The binder covers a largely helical surface near the C-terminal end of its target, a bacterial Sel1 repeat family protein, shown here as what may be a single domain. The structures and binding effects that follow all come from prediction rather than measurement.

Target: MDAYKRGDYQAAVREWRPLAAQGNARAQLNLGSMYIQGLGVAQSDAEAVKWYRKSAEQGNAKAQYNLGRVYADDHGVAQSDTEAVKWYRMAAE

Starting nanobody: QVQLVESGGGLVQAGGSLRLSCAASGFTSPIPAMYWYRQAPGKEREWVAAIIIKHGHTEYADSVKGRFTISRDNAKNTVYLQMNSLKPEDTAVYYCYVVSDGGYWGQGTQVTVSA

Computed backbone of the complex, before any changes:
């Protein structure tokens, strides 16, 4: 279901949450992005980082890129340029 | 349309210096990080240097520490690699890699270091 493409963000979150909980890396990426933007859920950097990390650790390049951005910024987690460089490199390699 | 243009490569004798440039254009968001990679003939592409644009944080591969310096000119949206004390083993095609909403690679610039 393409609820996200229709702009039905609450429906998109309802679809992705169980898939993300079951380990689906793309759903984990998508759920993290919904939390970072506050679409269909209350905005939360902490929840976004949690889901991005799960997806990134499975090799999802977009999640690795997004996790790098989270570490490079001083939003909601301990800022670390060293971690940002590491995750950005994984997304490239 | 995103474009990365590397320049500054060439032929240089061992012990010499070169300065590479990577000019980035067409990005719709601020660029968070830029990297240099290189690939010698018959070898895998390897990381050389990184810079986090916002903070100016730099990191280097062990093989180039103390000889190479990555820097930025945010007004020109350009990253540089100053390569000093060049060695024949630095011979490679050097690639700019930009992290944005994904990963973007340049076409590469050849560096050849003769003994």
């Amino acid at each position: 279901m393409d609820a996200y493409k229709r702009g039905d963000y609450q429906a998109a979150v309802r679809e992705w949450r169980p898939l993300a909980a079951q380990g689906n890396a793309r759903a984990q990426l998508n759920l993290g992005s919904m939390y970072i933007q506050g679409l269909g859920v209350a905005q939360s950097d902490a929840e976004a980082v949690k889901w991005y990390r799960k997806s990134a650790e499975q090799g999802n390049a977009k999640a690795q890129y997004n996790l790098g951005r989270v570490y490079a910024d001083d939003h909601g987690v301990a800022q670390s340029d060293t971690e940002a460089v590491k995750w950005y490199r994984m997304a490239a390699e | 349309q995103v474009q990365l243009v590397e320049s500054g490569g060439g032929l240089v004798q061992a012990g010499g210096s070169l300065r590479l440039s990577c000019a980035a254009s067409g990005f719709t968001s601020p660029i968070p990080a830029m990297y240099w990679y290189r690939q010698a003939p018959g070898k895998e592409r390897e990381w050389v240097a990184a810079i986090i644009i916002k903070h100016g944080h730099t990191e280097y591969a062990d093989s180039v520490k103390g000889r190479f310096t990555i820097s930025r000119d945010n007004a020109k949206n350009t990253v540089y690699l100053q390569m000093n004390s060049l060695k024949p083993e630095d011979t490679a095609v050097y690639y700019c890699y930009v992290v944005s909403d994904g990963g973007y690679w340049g076409q590469g610039t050849q560096v050849t270091v003769s003994a």

Numbering runs sequentially along each chain, not by an antibody convention. Edits are always to the binder, and each variant is built on and compared with the incumbent, the best design so far.

## Variant 1: Pro32Leu

Pro32 lies in CDR1. The starting design cannot be placed confidently on the target, so the proline has no known partner. Pro32Leu is predicted to boost binding and becomes the incumbent. The leucine rests against target Arg69, plausibly using the hydrocarbon stem of that side chain; removing proline may also free the loop to fit.

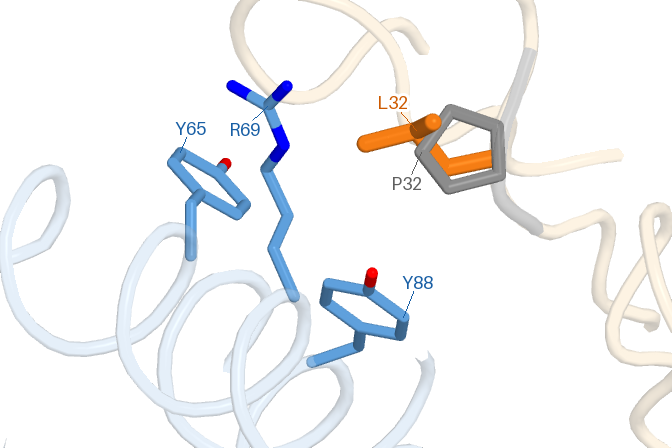
Pro32Leu near Tyr65, Arg69 and Tyr88, with the old side chain gray, the new one orange and target residues blue. Dashes in these pictures mark polar contacts in a single prediction; the text goes by what most predictions agree on, which may be fewer bonds.

## Variant 2: Ser29Phe

Ser29, also in CDR1, makes no lasting contact with the target. Phenylalanine here is predicted to be neutral, and the incumbent stays. The ring reaches target Arg69, but binder Glu59 leaves target Thr82, perhaps offsetting the gain.

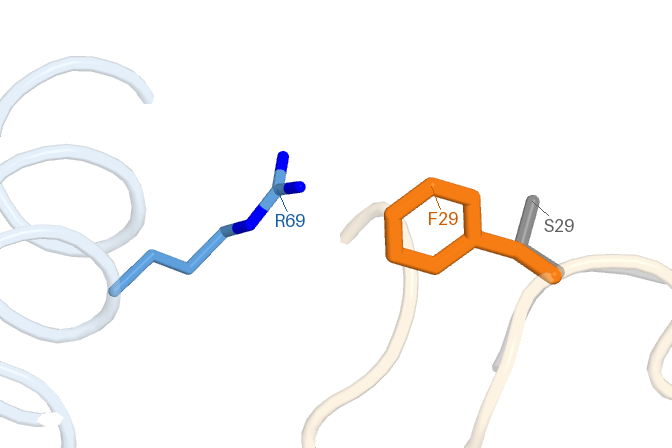
Ser29Phe with target Arg69.

## Variant 3: Tyr97Arg + Val99Met

In CDR3, Tyr97 hydrogen-bonds to target Tyr65 and touches Ala92, while Val99 lies against target Tyr65 and Tyr88. Predicted affinity falls sharply when both are replaced. No reliable pose remains. A charge or a longer chain may disrupt this aromatic patch, but neither edit can be singled out.

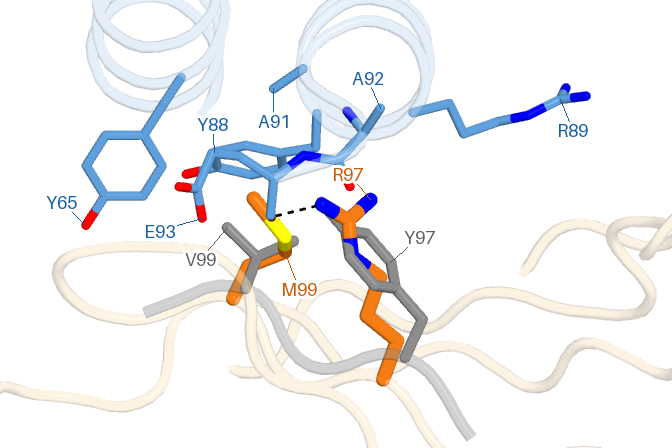
Tyr97Arg + Val99Met near target Tyr65, Tyr88 and Ala92.

## Variant 4: Leu32Ala + Tyr35Arg

Both positions are in CDR1. Leu32 contacts target Arg69; Tyr35 covers target Val85, Tyr88 and Arg89 and hydrogen-bonds to the Val85 backbone. The pair is predicted to be strongly deleterious, and the pose becomes uncertain. Alanine offers less surface and arginine brings like charge toward Arg89, so either could be responsible.

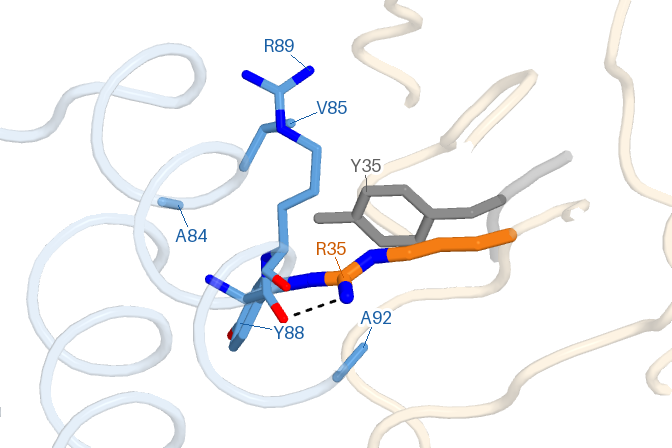
Tyr35Arg near target Val85, Tyr88 and Arg89.

## Variant 5: His55Arg

His55 in CDR2 touches and hydrogen-bonds to target Gln79 and Asp81. With arginine, predicted affinity holds steady, so histidine stays. Arg55 forms a salt bridge with Asp81 and a hydrogen bond to the target's Ala72 backbone, apparently trading one adequate polar arrangement for another.

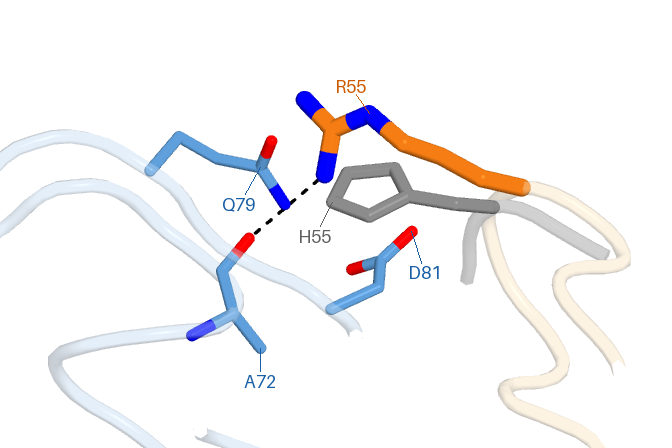
His55Arg with target Ala72, Gln79 and Asp81.

## Variant 6: Tyr35Trp

This edit enlarges the CDR1 ring that spans target Val85, Tyr88 and Arg89. It is expected to leave affinity about the same and is not kept. Tryptophan still meets Tyr88 and Arg89 but loses Val85, as does binder Ala50. The extra bulk seems tolerated without improving the fit.

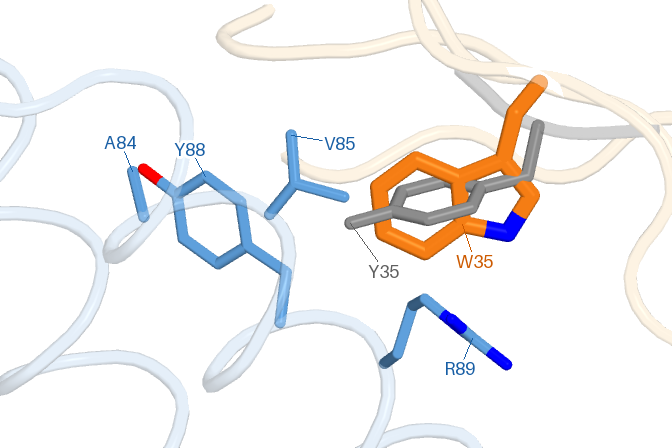
Tyr35Trp beside target Val85, Tyr88 and Arg89.

## Variant 7: His57Lys + Gly103Phe

His57 in CDR2 leans on target Asp81, and the backbone of Gly103 in CDR3 hydrogen-bonds to target Tyr65. The variant is predicted to bind worse. Its placement is too uncertain for contacts to explain the loss or assign it to either edit.

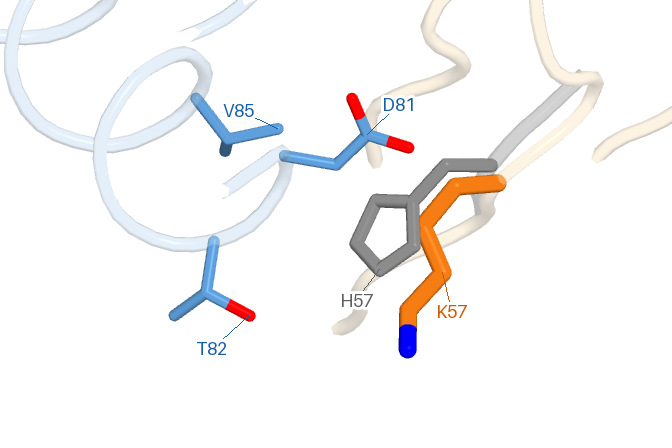
His57Lys near target Asp81, Thr82 and Val85.

## Variant 8: Gly103Leu

Here Gly103 changes alone, having offered only its backbone to target Tyr65. Leucine is expected to enhance affinity and is carried forward. It packs against target Tyr65 and Ala91, while binder Tyr97 gains a hydrogen bond to the target's Tyr88 backbone. Covering nonpolar surface that glycine leaves open probably outweighs the lost glycine hydrogen bond.

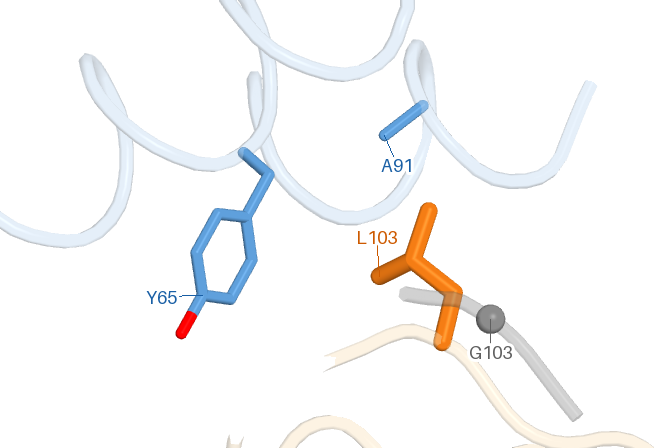
Gly103Leu with target Tyr65 and Ala91.

## Variant 9: Ser100Asp

Ser100 in CDR3 also hydrogen-bonds to target Tyr65 through its backbone. Aspartate is predicted to diminish binding, so serine remains. The hydrogen bond survives, leaving the contacts with no explanation for the loss.

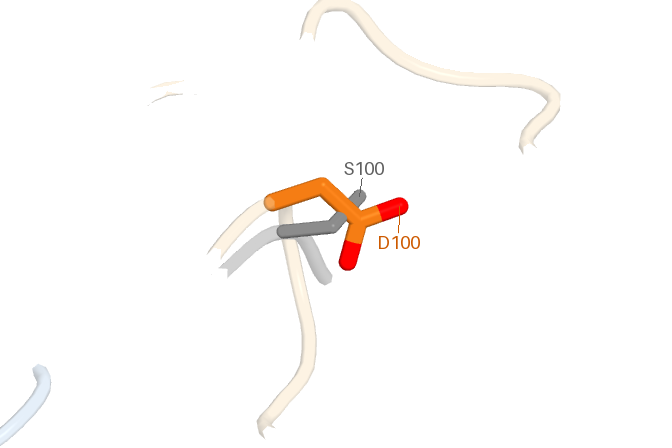
Ser100Asp, with no target residue close enough to draw.

## Variant 10: Tyr35Phe

This edit removes the hydroxyl from Tyr35, which hydrogen-bonds to the backbone of target Val85. Predicted affinity rises, giving a new incumbent. Phenylalanine gives up the bond but keeps the packing on target Val85, Tyr88 and Arg89. The hydroxyl may cost more to strip of water than its bond repays, and this smaller ring keeps the Val85 contact that tryptophan loses.

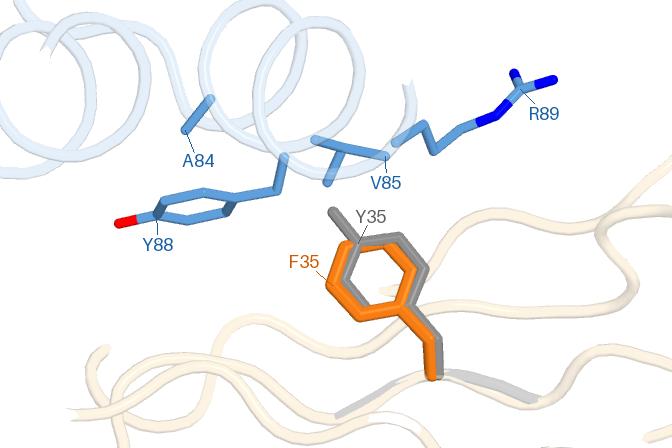
Tyr35Phe against target Val85, Tyr88 and Arg89.

## Variant 11: Glu59Lys

In the incumbent, Glu59 of CDR2 hydrogen-bonds to target Thr82 and lies against Val85. Reversing its charge is expected to reduce affinity. Lysine only grazes those residues, suggesting that it fits this spot less well than glutamate.

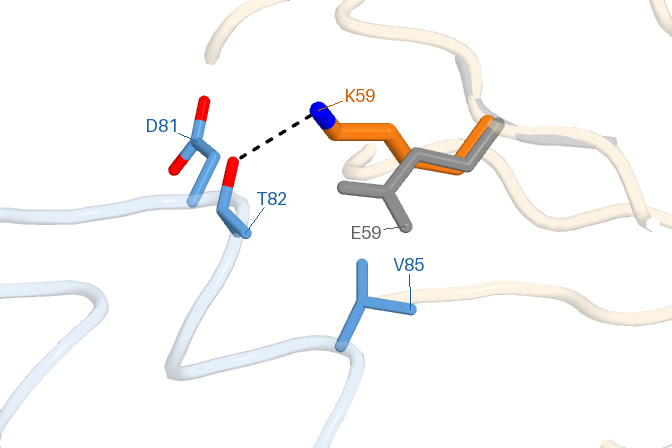
Glu59Lys near target Thr82 and Val85.

## Variant 12: Leu32Phe + Glu59Lys

The same charge reversal beside target Thr82 and Val85 now accompanies an edit to Leu32, which touches target Arg69. The combination is predicted to be deleterious and is dropped. Phe32 retains Arg69, Lys59 now hydrogen-bonds to Thr82, and binder His57 gains a hydrogen bond to target Asp81. Both lysine variants lose firm packing on Val85, a possible shared cause; the effect of Phe32 is unresolved.

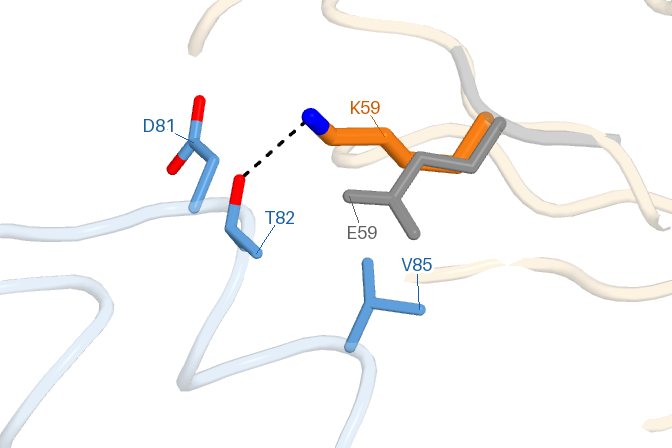
Glu59Lys with target Asp81, Thr82 and Val85.

## Variant 13: Ala33Tyr + Tyr97Trp

Ala33 in CDR1 touches target Tyr88. Tyr97 contacts target Ala92 and hydrogen-bonds to the backbones of Tyr88 and Ala92. Enlarging both is predicted to diminish binding greatly.

Tyr33 spreads across target Ala72, Ala84, Val85 and Tyr88, while Trp97 meets Tyr88 and Ala92 without the hydrogen bonds. Elsewhere, binder Ile52 loses Tyr88, Leu103 loses Ala91, and Lys54 loses its salt bridge to target Asp73. The combined bulk may push neighbors out of position.

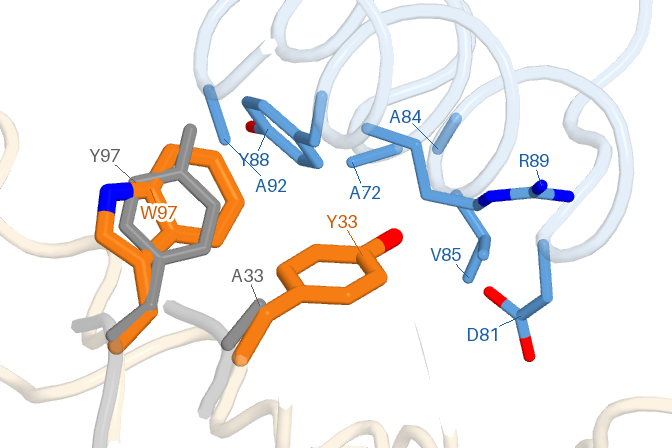
Ala33Tyr + Tyr97Trp around target Ala72, Val85, Tyr88 and Ala92.

## Variant 14: His55Arg

This edit returns on the newer incumbent, where His55 touches target Gln79 and hydrogen-bonds to Asp81. Again it is predicted to be neutral and is set aside. Arginine pairs with Asp81 and reaches the target's Ala72 backbone, but binder Lys54 parts from target Asp73. One salt bridge may simply replace another.

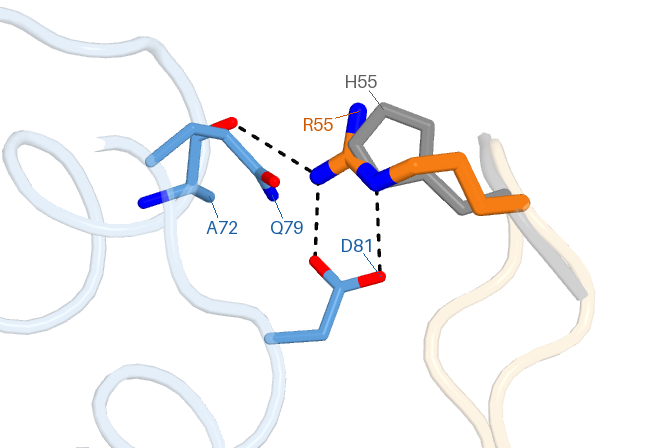
His55Arg near target Ala72, Gln79 and Asp81.

## Variant 15: Ser29Phe + Tyr97Leu

Ser29 has no steady partner, whereas Tyr97 touches target Ala92 and hydrogen-bonds to the Tyr88 and Ala92 backbones. Together the edits are predicted to be beneficial, and both enter the incumbent.

Phe29 settles on target Arg69. Leu97 scarcely reaches Ala92, which gains binder Leu103 as a partner and loses binder Tyr37. A smaller residue at 97 may let CDR3 reseat. However, Ser29Phe is neutral only as tried on an earlier incumbent, and Tyr97Leu is never tried alone, so the credit belongs to the pair.

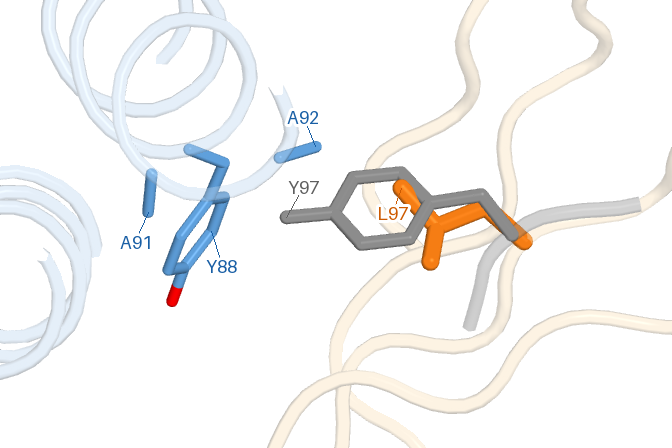
Tyr97Leu near target Tyr88, Ala91 and Ala92.

## Variant 16: Gly102Ala

Gly102 in CDR3 only brushes target Tyr65. Alanine makes little difference to predicted affinity, and glycine stays. The contact remains marginal, so the methyl group probably buries little surface.

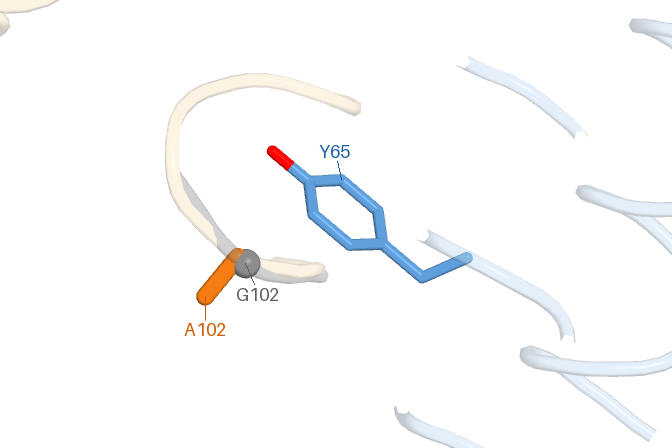
Gly102Ala near target Tyr65.

## Variant 17: Ile53Val + Gly56Asp

Neither of these CDR2 residues has a persistent target contact. The variant is predicted to bind about as well as the incumbent and is not adopted. The replacements find no steady partners either, consistent with positions outside the interface.

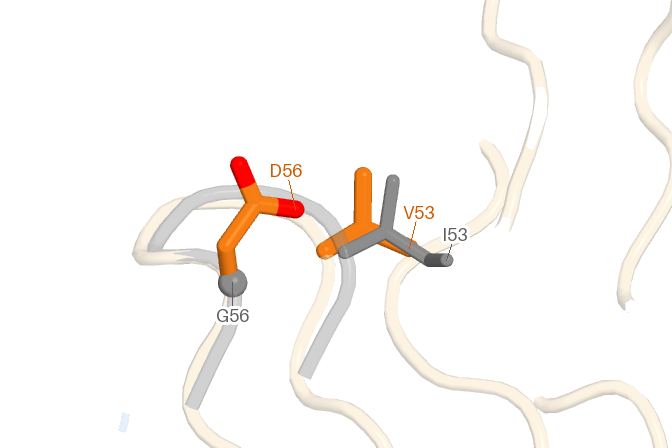
Ile53Val + Gly56Asp, with no target residue near enough to show.

## Variant 18: Asp101Ser

Asp101 in CDR3 makes only a glancing contact with target Tyr65. Serine leaves expected affinity essentially unchanged, so aspartate remains. Ser101 gains a backbone hydrogen bond to Tyr65, which may do little more than replace a bond to water.

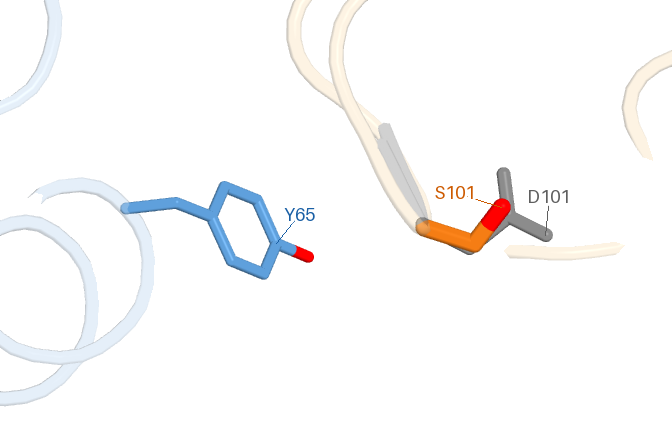
Asp101Ser beside target Tyr65.

## Variant 19: Ile53Val

Ile53, without a steady target partner, is now shortened on its own. The edit is predicted to be neutral and is not retained. Valine likewise stays clear of the target, which probably explains the indifference.

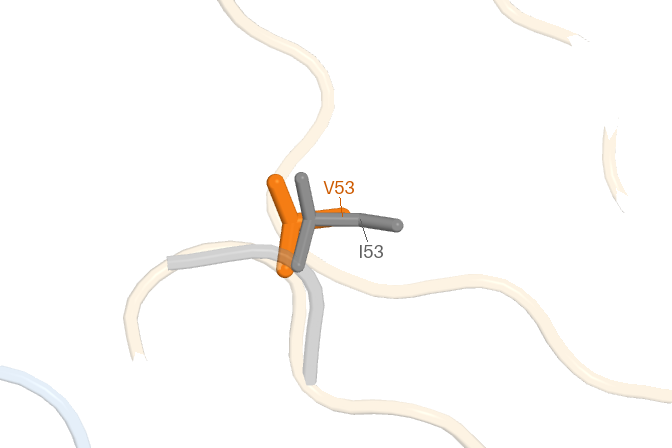
Ile53Val, with no target residue within drawing range.

## What the target asks of a binder

The best design is variant 15, carrying Ser29Phe + Pro32Leu + Tyr35Phe + Tyr97Leu + Gly103Leu. It is predicted to bind far better than the start, with moderate confidence in the modelled interface.

Final nanobody: QVQLVESGGGLVQAGGSLRLSCAASGFTFPILAMFWYRQAPGKEREWVAAIIIKHGHTEYADSVKGRFTISRDNAKNTVYLQMNSLKPEDTAVYYCLVVSDGLYWGQGTQVTVSA

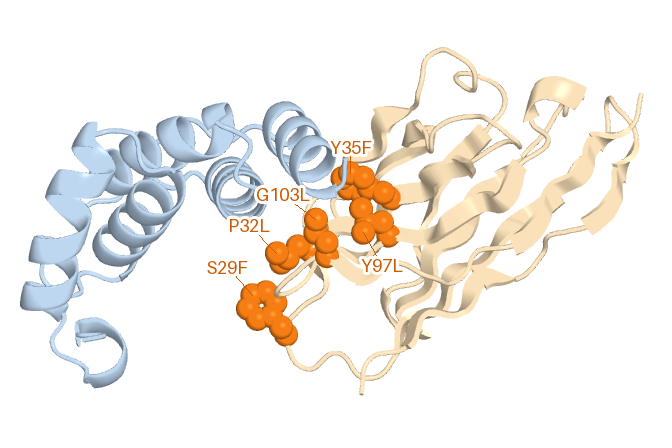
The final complex, with the target pale blue, the binder pale orange and side chains that differ from the start as orange spheres.

The predictions favor nonpolar side chains of fitting size along the target's helices. Binder Phe35 covers target Val85, Tyr88 and Arg89, supported by Ala33, Trp47, Ala50 and Ile52. Leu32 and Phe29 lie on target Arg69. In CDR3, Val99 meets target Tyr65 and Tyr88, and Leu103 covers target Ala91 and Ala92. Leucine at 97 is favored in combination with Phe29.

Around this core, the predictions favor keeping polar partners: binder Glu59 for target Thr82, histidine or arginine at 55 for target Asp81, and Lys54 for target Asp73. Binder positions 53, 56, 101 and 102 appear tolerant of the edits tried.

They disfavor lysine at 59 and aspartate at 100. Arginine at 35 or 97, and added bulk at 33 and 97, also warrant caution, though that evidence comes from paired edits. On this surface, well-fitted hydrophobic packing is predicted to help more reliably than an extra hydrogen bond or salt bridge.